# Nanobody variants against ribosomal protein eL31

The starting design was a 126-residue nanobody modelled against the strands and neighbouring loops of eL31, a large ribosomal subunit protein from Thermoprotei. All structures and binding effects described here were computed, and none was measured.

Target sequence: MPKLQEGENVFDIVIPLRDARRAPRKKRAKVAIRIVREWVSRHFHLTGGVKIGGLLNEYIWSRSIEKPPRKVKVTVKINVEEGEAVEALVDLHSGEKKD

Starting design: EVQLVESGGGLVQPGGSLRLSCAASGRTFGINAMAWYRQAPGKGRELVAGISVFGGTKYADSVKGRFTISRDNAKNTLYLQMNSLRPEDTAVYYCAAIAGNVNISQFGDPSKFNYWGQGTLVTVSS

In silico complex, binder last:
Amino acid sequence: MPKLQEGENVFDIVIPLRDARRAPRKKRAKVAIRIVREWVSRHFHLTGGVKIGGLLNEYIWSRSIEKPPRKVKVTVKINVEEGEAVEALVDLHSGEKKD
Amino acid sequence: EVQLVESGGGLVQPGGSLRLSCAASGRTFGINAMAWYRQAPGKGRELVAGISVFGGTKYADSVKGRFTISRDNAKNTLYLQMNSLRPEDTAVYYCAAIAGNVNISQFGDPSKFNYWGQGTLVTVSS
Repeated sequence: MPKLQEGENVFDIVIPLRDARRAPRKKRAKVAIRIVREWVSRHFHLTGGVKIGGLLNEYIWSRSIEKPPRKVKVTVKINVEEGEAVEALVDLHSGEKKD
Repeated sequence: EVQLVESGGGLVQPGGSLRLSCAASGRTFGINAMAWYRQAPGKGRELVAGISVFGGTKYADSVKGRFTISRDNAKNTLYLQMNSLRPEDTAVYYCAAIAGNVNISQFGDPSKFNYWGQGTLVTVSS
């Protein structure tokens, strides 16, 4: 479990998405988003939910539901209250849209 | 590249109100803690108000009860509603953002802010 401090914590991480390829082609982008949520929730032991940022959502869907990326680099913000990781926001890492 | 652009400044009479806006262009607004700072002539930059990614707020004592910070992540915009303005509120107001780890207690340290706008002038005068 990564070290967390009270307040807002930031992490840049790479999340593998290849398991989305097991889904029917029409559902792969939706499954990729679910993989991100579940990965972050488990990795940080969240007691609450995961919000997906607009850039990440656009990135996954813009690459066609047939060809989701094999992995994605994201920035994750974790809110820690009273020693517990209570919620997260996940969005596309700032470098992912560069050529 | 993240750019922050303030608007809404101007001349207002004491007791009046203004609403400042800060639009983010390019990259993400919603994953950054944000703040308004101000700088009066001959003084350093001081925190006015800050807001965390998850909605926690901090206000300078001099503006509590008069100013309200808010954010609209769908529009990538930070707001400062300023009511009951005083001549002492005259300053250039800056929008600022933090990309890294932050506790609300750190909003008063300008060295923690990675991105700054150009500023918008607010003048409170009779």

Numbering is sequential along each chain and follows no antibody convention. In the binder's CDR1, R27 hydrogen-bonded to the backbone of target L92 and S94, T28 rested on target L55, and I31 met target T75, K77 and L89. In CDR2, S52, V53 and F54 gathered around target E8, with F54 also covering the strand surface around target K77 and L89. In CDR3, N101 and V102 lay along target E8 to V10.

## Candidate 1: V53H

Binder V53 packed against target E8 and hydrogen-bonded to it through its own backbone. Once V53H was introduced, the nanobody became a weaker predicted binder. No reliable pose emerged, but the larger, more polar ring may have fitted poorly in valine's place.

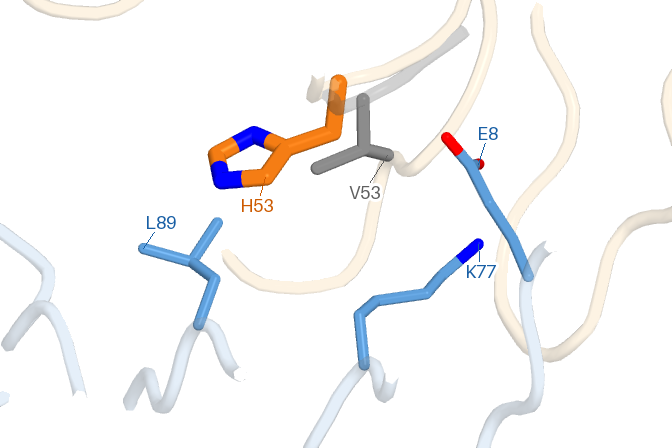
V53H laid onto the earlier pose, with the old side chain gray, the new one orange and target E8, K77 and L89 blue. Dashes in these pictures mark polar contacts in a single prediction; only those that persist from model to model count as bonds in the text.

## Candidate 2: G100R and N101L

Binder G100 grazed target V10 and K77, while N101 rested on target N9 and hydrogen-bonded to the V10 backbone. Next to the working design, the G100R/N101L variant was predicted to bind worse. Its placement was uncertain. Either arginine's bulk or the loss of asparagine's amide could have been responsible.

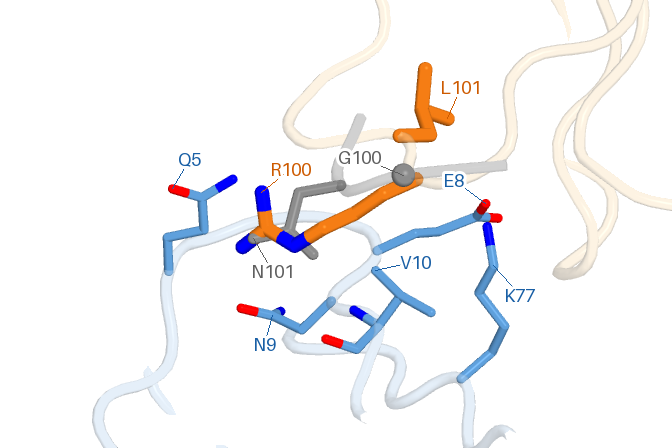
G100R and N101L laid onto the earlier pose, near target N9, V10 and K77.

## Candidate 3: F54H and V102R

Binder F54 covered target E8, K77 to N79 and E87 to L89, and V102 paired backbone to backbone with target E8. The computed effect of F54H with V102R was a probable impairment. With no dependable pose, reduced hydrophobic packing at either position was only a plausible explanation.

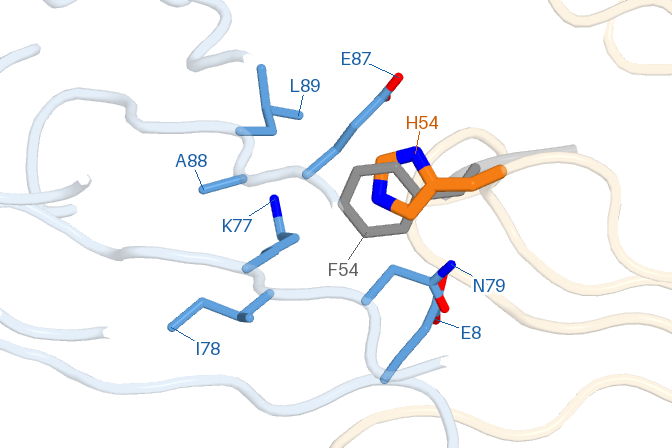
F54H among target E8, K77, N79 and L89.

## Candidate 4: T28I and I31E

Binder T28 touched target L55, and I31 packed against target T75 and L89. Together, T28I and I31E destabilized the modelled complex. The variant could not be placed reliably. Glutamate may have been ill suited to a partly nonpolar patch near acidic target D91, although T28I could also have contributed.

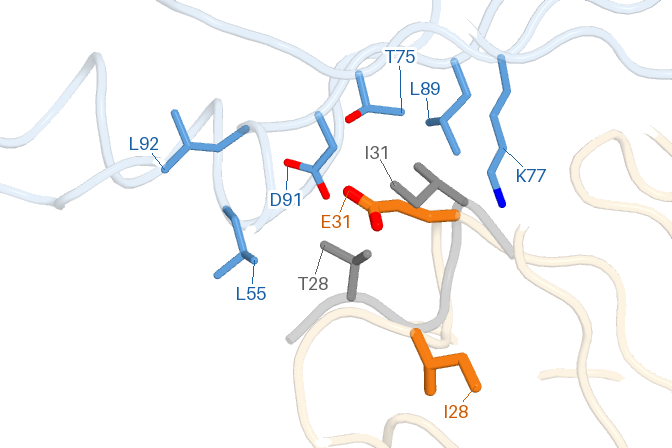
T28I and I31E near target L55, T75, L89 and D91.

## Candidate 5: G30S and G56N

Binder G30 brushed target L89, and G56 had no lasting contact. In the G30S/G56N variant, the predicted interaction was strengthened. S30 formed a hydrogen bond to target D91, while N56 found no steady partner. A hydroxyl meeting a carboxylate offered a likely reason, though this comparison could not separate the mutations. Both entered the working design.

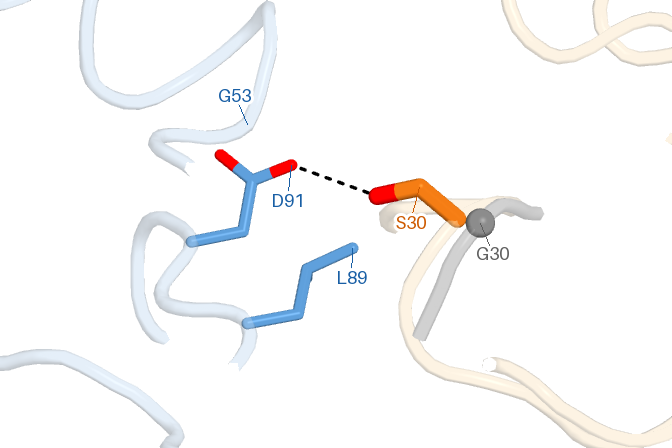
G30S beside target G53, L89 and D91.

## Candidate 6: A99N and G100R

Binder A99 lightly touched target V10 and K77, and the G100 backbone now hydrogen-bonded to K77. For A99N with G100R, the computed verdict was a large loss. No credible pose remained, perhaps because the added side chains kept CDR3 from approaching the strand.

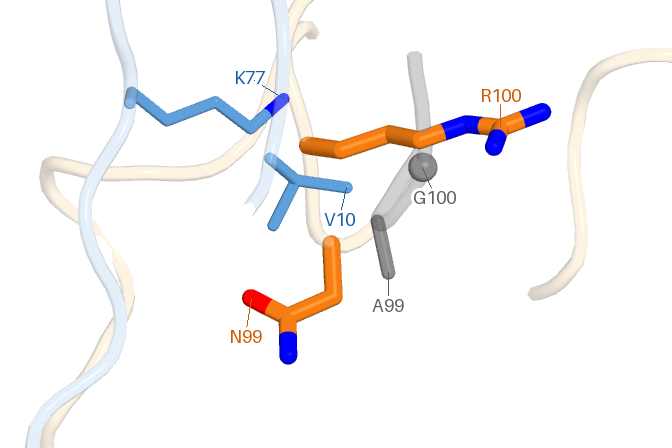
A99N and G100R laid onto the earlier pose, beside target V10 and K77.

## Candidate 7: R27S and G100F

Binder R27 leaned on target S94, and G100 made its backbone bond to target K77. Once R27S and G100F were introduced, predicted binding became far weaker. The pose was unresolved. Shortening R27 may have removed useful contact, or the new ring may have crowded the strand.

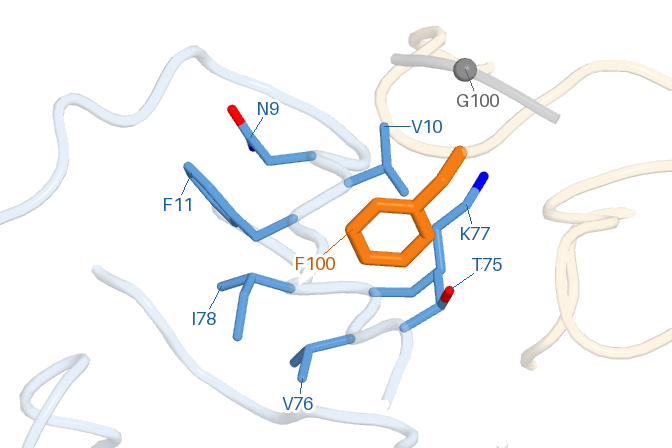
G100F laid onto the earlier pose, near target V10, T75 and K77.

## Candidate 8: V53L

Binder V53 now nestled among target E8, K77 and L89. Next to the working design, the V53L variant was predicted to bind far worse. It had no convincing placement. Because leucine is also hydrophobic, and histidine had likewise fared poorly, the site probably suited valine's compact shape.

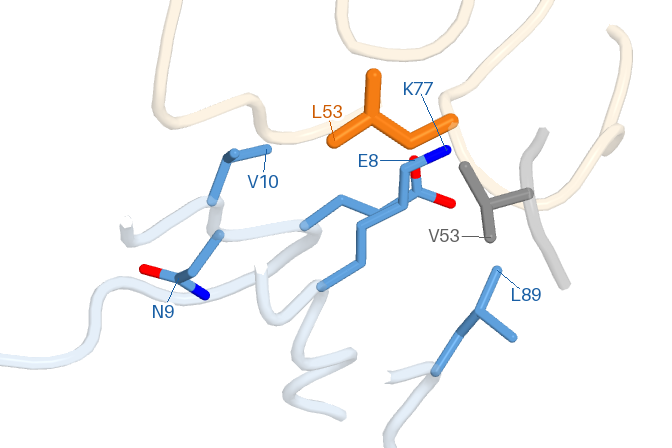
V53L among target E8, V10, K77 and L89.

## Candidate 9: A99W and V102I

Binder A99 skimmed target V10 and K77, while V102 packed against target E8 and paired with its backbone. The computed effect of A99W with V102I was a probable improvement, and both were carried forward.

W99 lay against target T75 and its backbone bonded to K77, while I102 kept the pairing with target E8. Binder I31 gained contact with target D91, and F54 lost its backbone bond to target E8. Added nonpolar surface at either mutated position might have helped.

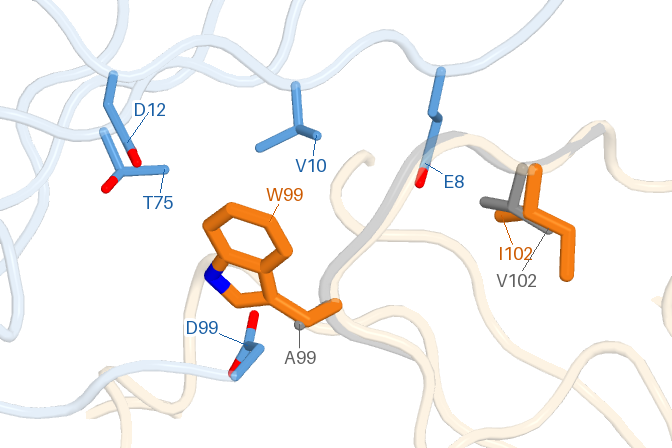
A99W and V102I near target E8, V10 and T75.

## Candidate 10: F54Y and G100N

Binder F54 spanned the patch around target I78 and A88, and the G100 backbone held target K77. Together, F54Y and G100N greatly destabilized the modelled complex. No trustworthy pose was obtained. Each mutation added a polar group where space may have been scarce.

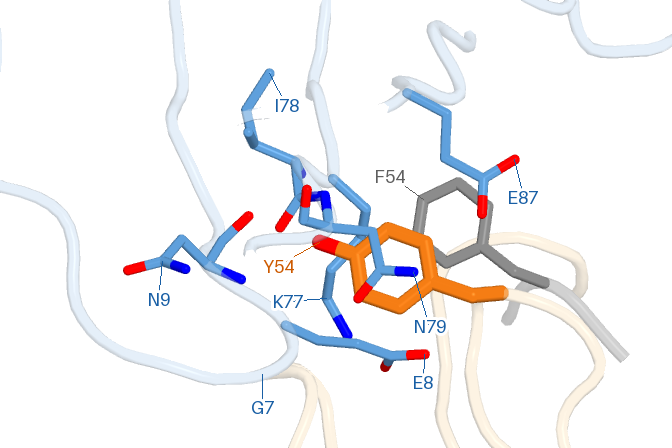
F54Y laid onto the earlier pose, near target E8, I78, N79 and E87.

## Candidate 11: I98L and W99T

Binder I98 scarcely reached target K77, whereas W99 rested on target T75. In the I98L/W99T variant, the predicted interaction was preserved, and the working design stayed as it was. L98 remained peripheral, and T99 kept the backbone bond to target K77 without the T75 packing. Binder I31 lost target L89 and D91, while F54 regained its bond to target E8, possibly in compensation.

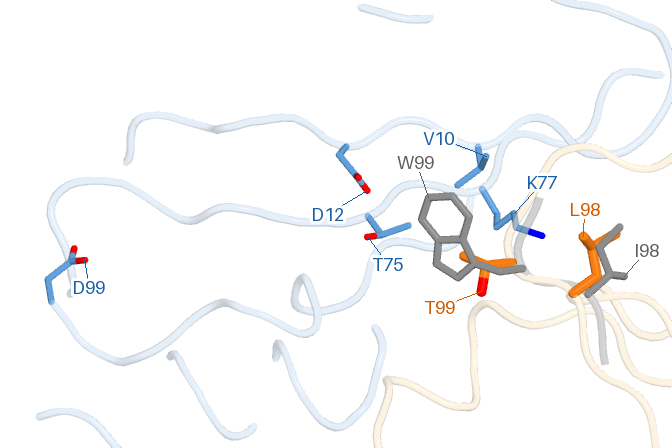
I98L and W99T near target V10, T75 and K77.

## Candidate 12: W99A

Binder W99 touched target T75 and bonded through its backbone to K77. For W99A, the computed verdict was a gain, so alanine returned to the working design. The backbone bond survived, but the T75 packing disappeared, as did binder I31's contacts with target L89 and D91. The contacts did not explain the gain. However, this design differed from candidate 5 only by V102I, which pointed to isoleucine as the useful part of candidate 9.

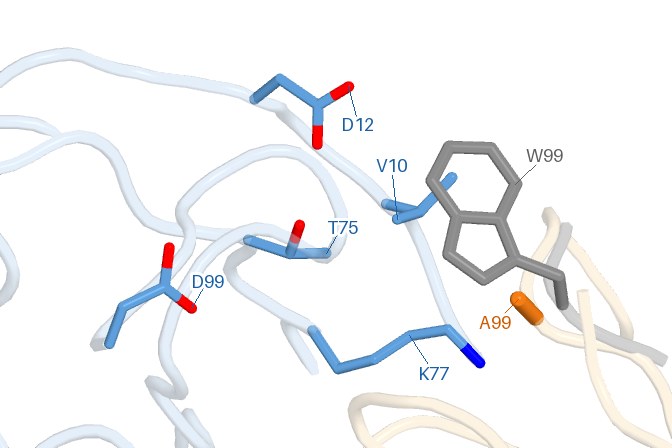
W99A near target V10, T75 and K77.

## Candidate 13: N101L

Binder N101 hydrogen-bonded to the backbone of target V10. Once N101L was introduced, the nanobody became a far weaker predicted binder. It lacked a reliable pose. Leucine is similar in size but has no amide, suggesting that the hydrogen bond mattered.

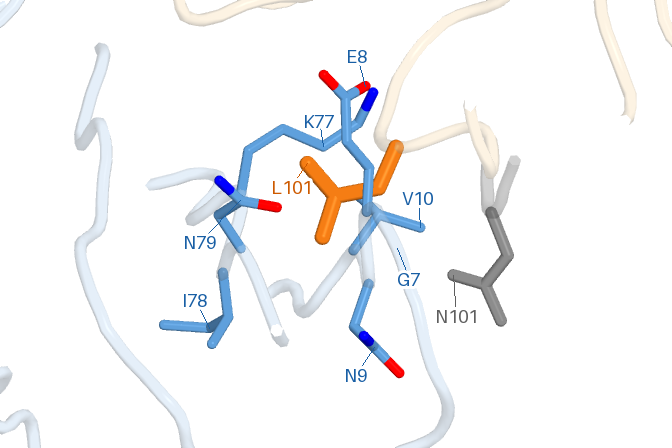
N101L laid onto the earlier pose, near target E8, N9 and V10.

## Candidate 14: S30G

Binder S30 hydrogen-bonded to target D91. Next to the working design, the S30G variant was predicted to bind far worse. Its position on the target became uncertain. This single reversal supported the inference that serine's hydroxyl had helped candidate 5, although glycine may also have loosened the loop.

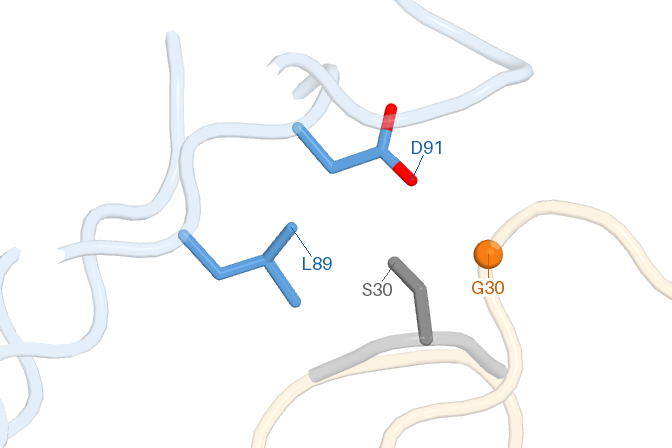
S30G beside target L89 and D91.

## Candidate 15: G100W and I102R

The backbones of binder G100 and I102 bonded to target K77 and E8, respectively. The computed effect of G100W with I102R was a probable impairment, and a large one.

The binder shifted. W100 packed against target T75 and D91, both mutated residues made backbone bonds to K77, and binder I104 met target E8. Binder R27 lost target S94, and T28 lost target D91 and L92. The new packing apparently could not replace the CDR1 contacts and the E8 backbone pairing.

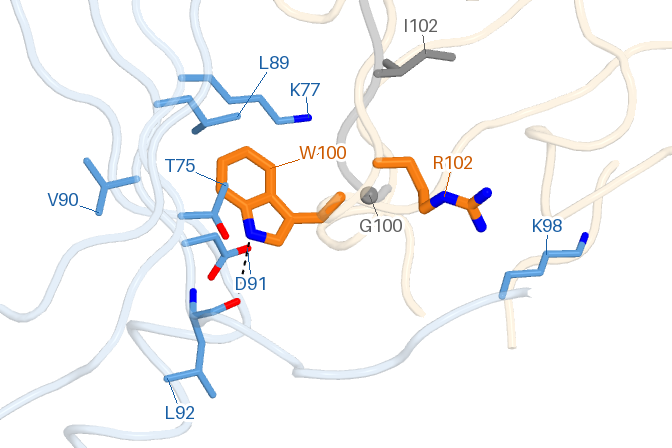
G100W and I102R near target T75, K77 and D91, with the old binder laid onto the new pose.

## Candidate 16: A99L

Binder A99 bonded to target K77 through its backbone. A99L left the modelled complex about as stable as before and was not retained. L99 kept the bond, although binder I31 lost packing against target K77 and F54 against target L89. A contact made by the backbone probably explained the tolerance.

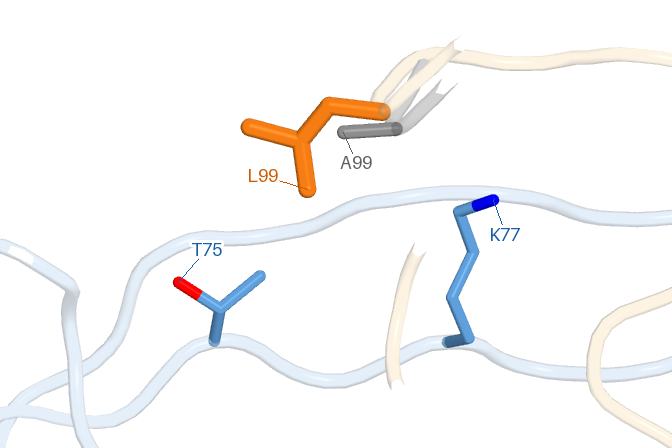
A99L beside target T75 and K77.

## Candidate 17: A99G

Binder A99's only steady contact was its backbone bond to target K77. In the A99G variant, the predicted interaction was preserved. The bond persisted, though binder I102 stopped packing against target E8. The methyl group seemed dispensable, but the working design kept alanine.

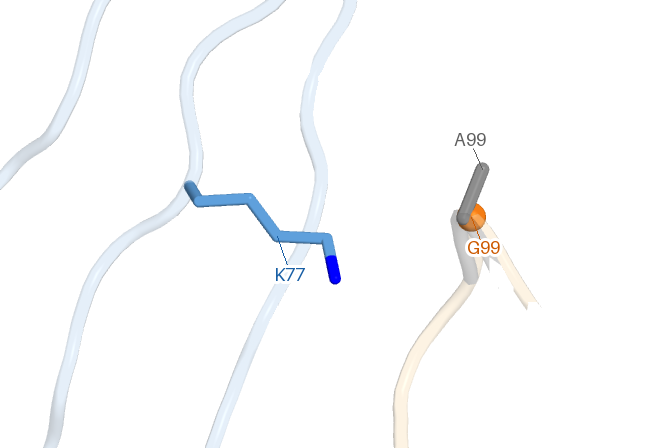
A99G beside target K77.

## Candidate 18: F29S and A99G

Binder F29 had no lasting target contact, and A99 bonded to target K77. For F29S with A99G, the computed verdict was a large loss. No dependable pose emerged. Since A99G alone had been neutral, F29S was the likely cause, perhaps because the ring supported CDR1 from within.

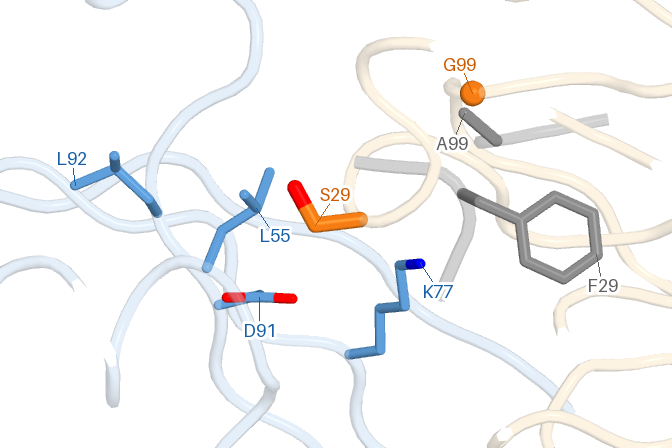
F29S and A99G with target L55, K77, D91 and L92.

## Candidate 19: N56S

Binder N56 only grazed target N79 and E81. Once N56S was introduced, the nanobody was predicted to bind neither more tightly nor more weakly. S56 made no steady contact, consistent with a peripheral position, and N56 was kept.

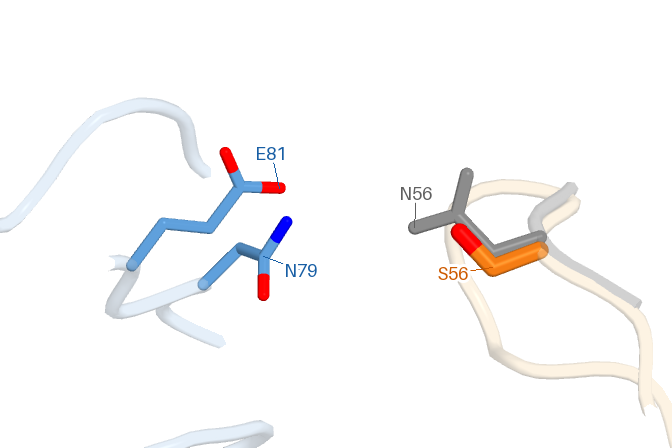
N56S near target N79 and E81.

## The final design

Candidate 12 was the best overall. It carried G30S, G56N and V102I and was predicted to bind far better than the start, with moderate confidence in its modelled interface.

Final sequence: EVQLVESGGGLVQPGGSLRLSCAASGRTFSINAMAWYRQAPGKGRELVAGISVFGNTKYADSVKGRFTISRDNAKNTLYLQMNSLRPEDTAVYYCAAIAGNINISQFGDPSKFNYWGQGTLVTVSS

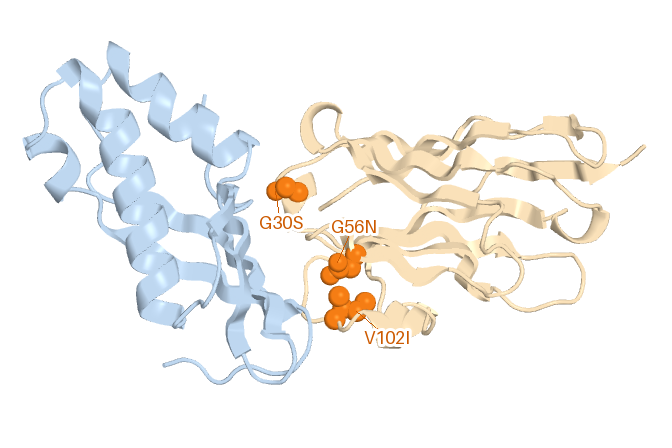
The final complex, with the target pale blue, the binder pale orange and the side chains that differ from the start as orange spheres.

## What this target wants from a binder

The predictions favored loops lying close enough to bond through their backbones: binder positions 53 and 102 to target E8, and 31, 99 and 100 to target K77. They also favored small polar side chains with specific partners, namely binder S30 for target D91 and binder N101 for the target V10 backbone.

For packing, the preferred binder residues were a compact valine at 53 and isoleucine at 102. Binder F54 covered a broad patch, and R27, T28 and I31 extended the contact, although none of these was mutated alone. F29 appeared worth keeping for loop support. Position 56 accepted asparagine or serine, and at 99, alanine, glycine and leucine did about equally well, ahead of tryptophan.

The predictions argued against enlarging binder V53, removing the hydrogen-bonding groups of S30 or N101, and placing charges at 31 or 102, though the charges were tested only in pairs. They also favored keeping G100, since every variant that replaced it fared worse, albeit always with a second mutation.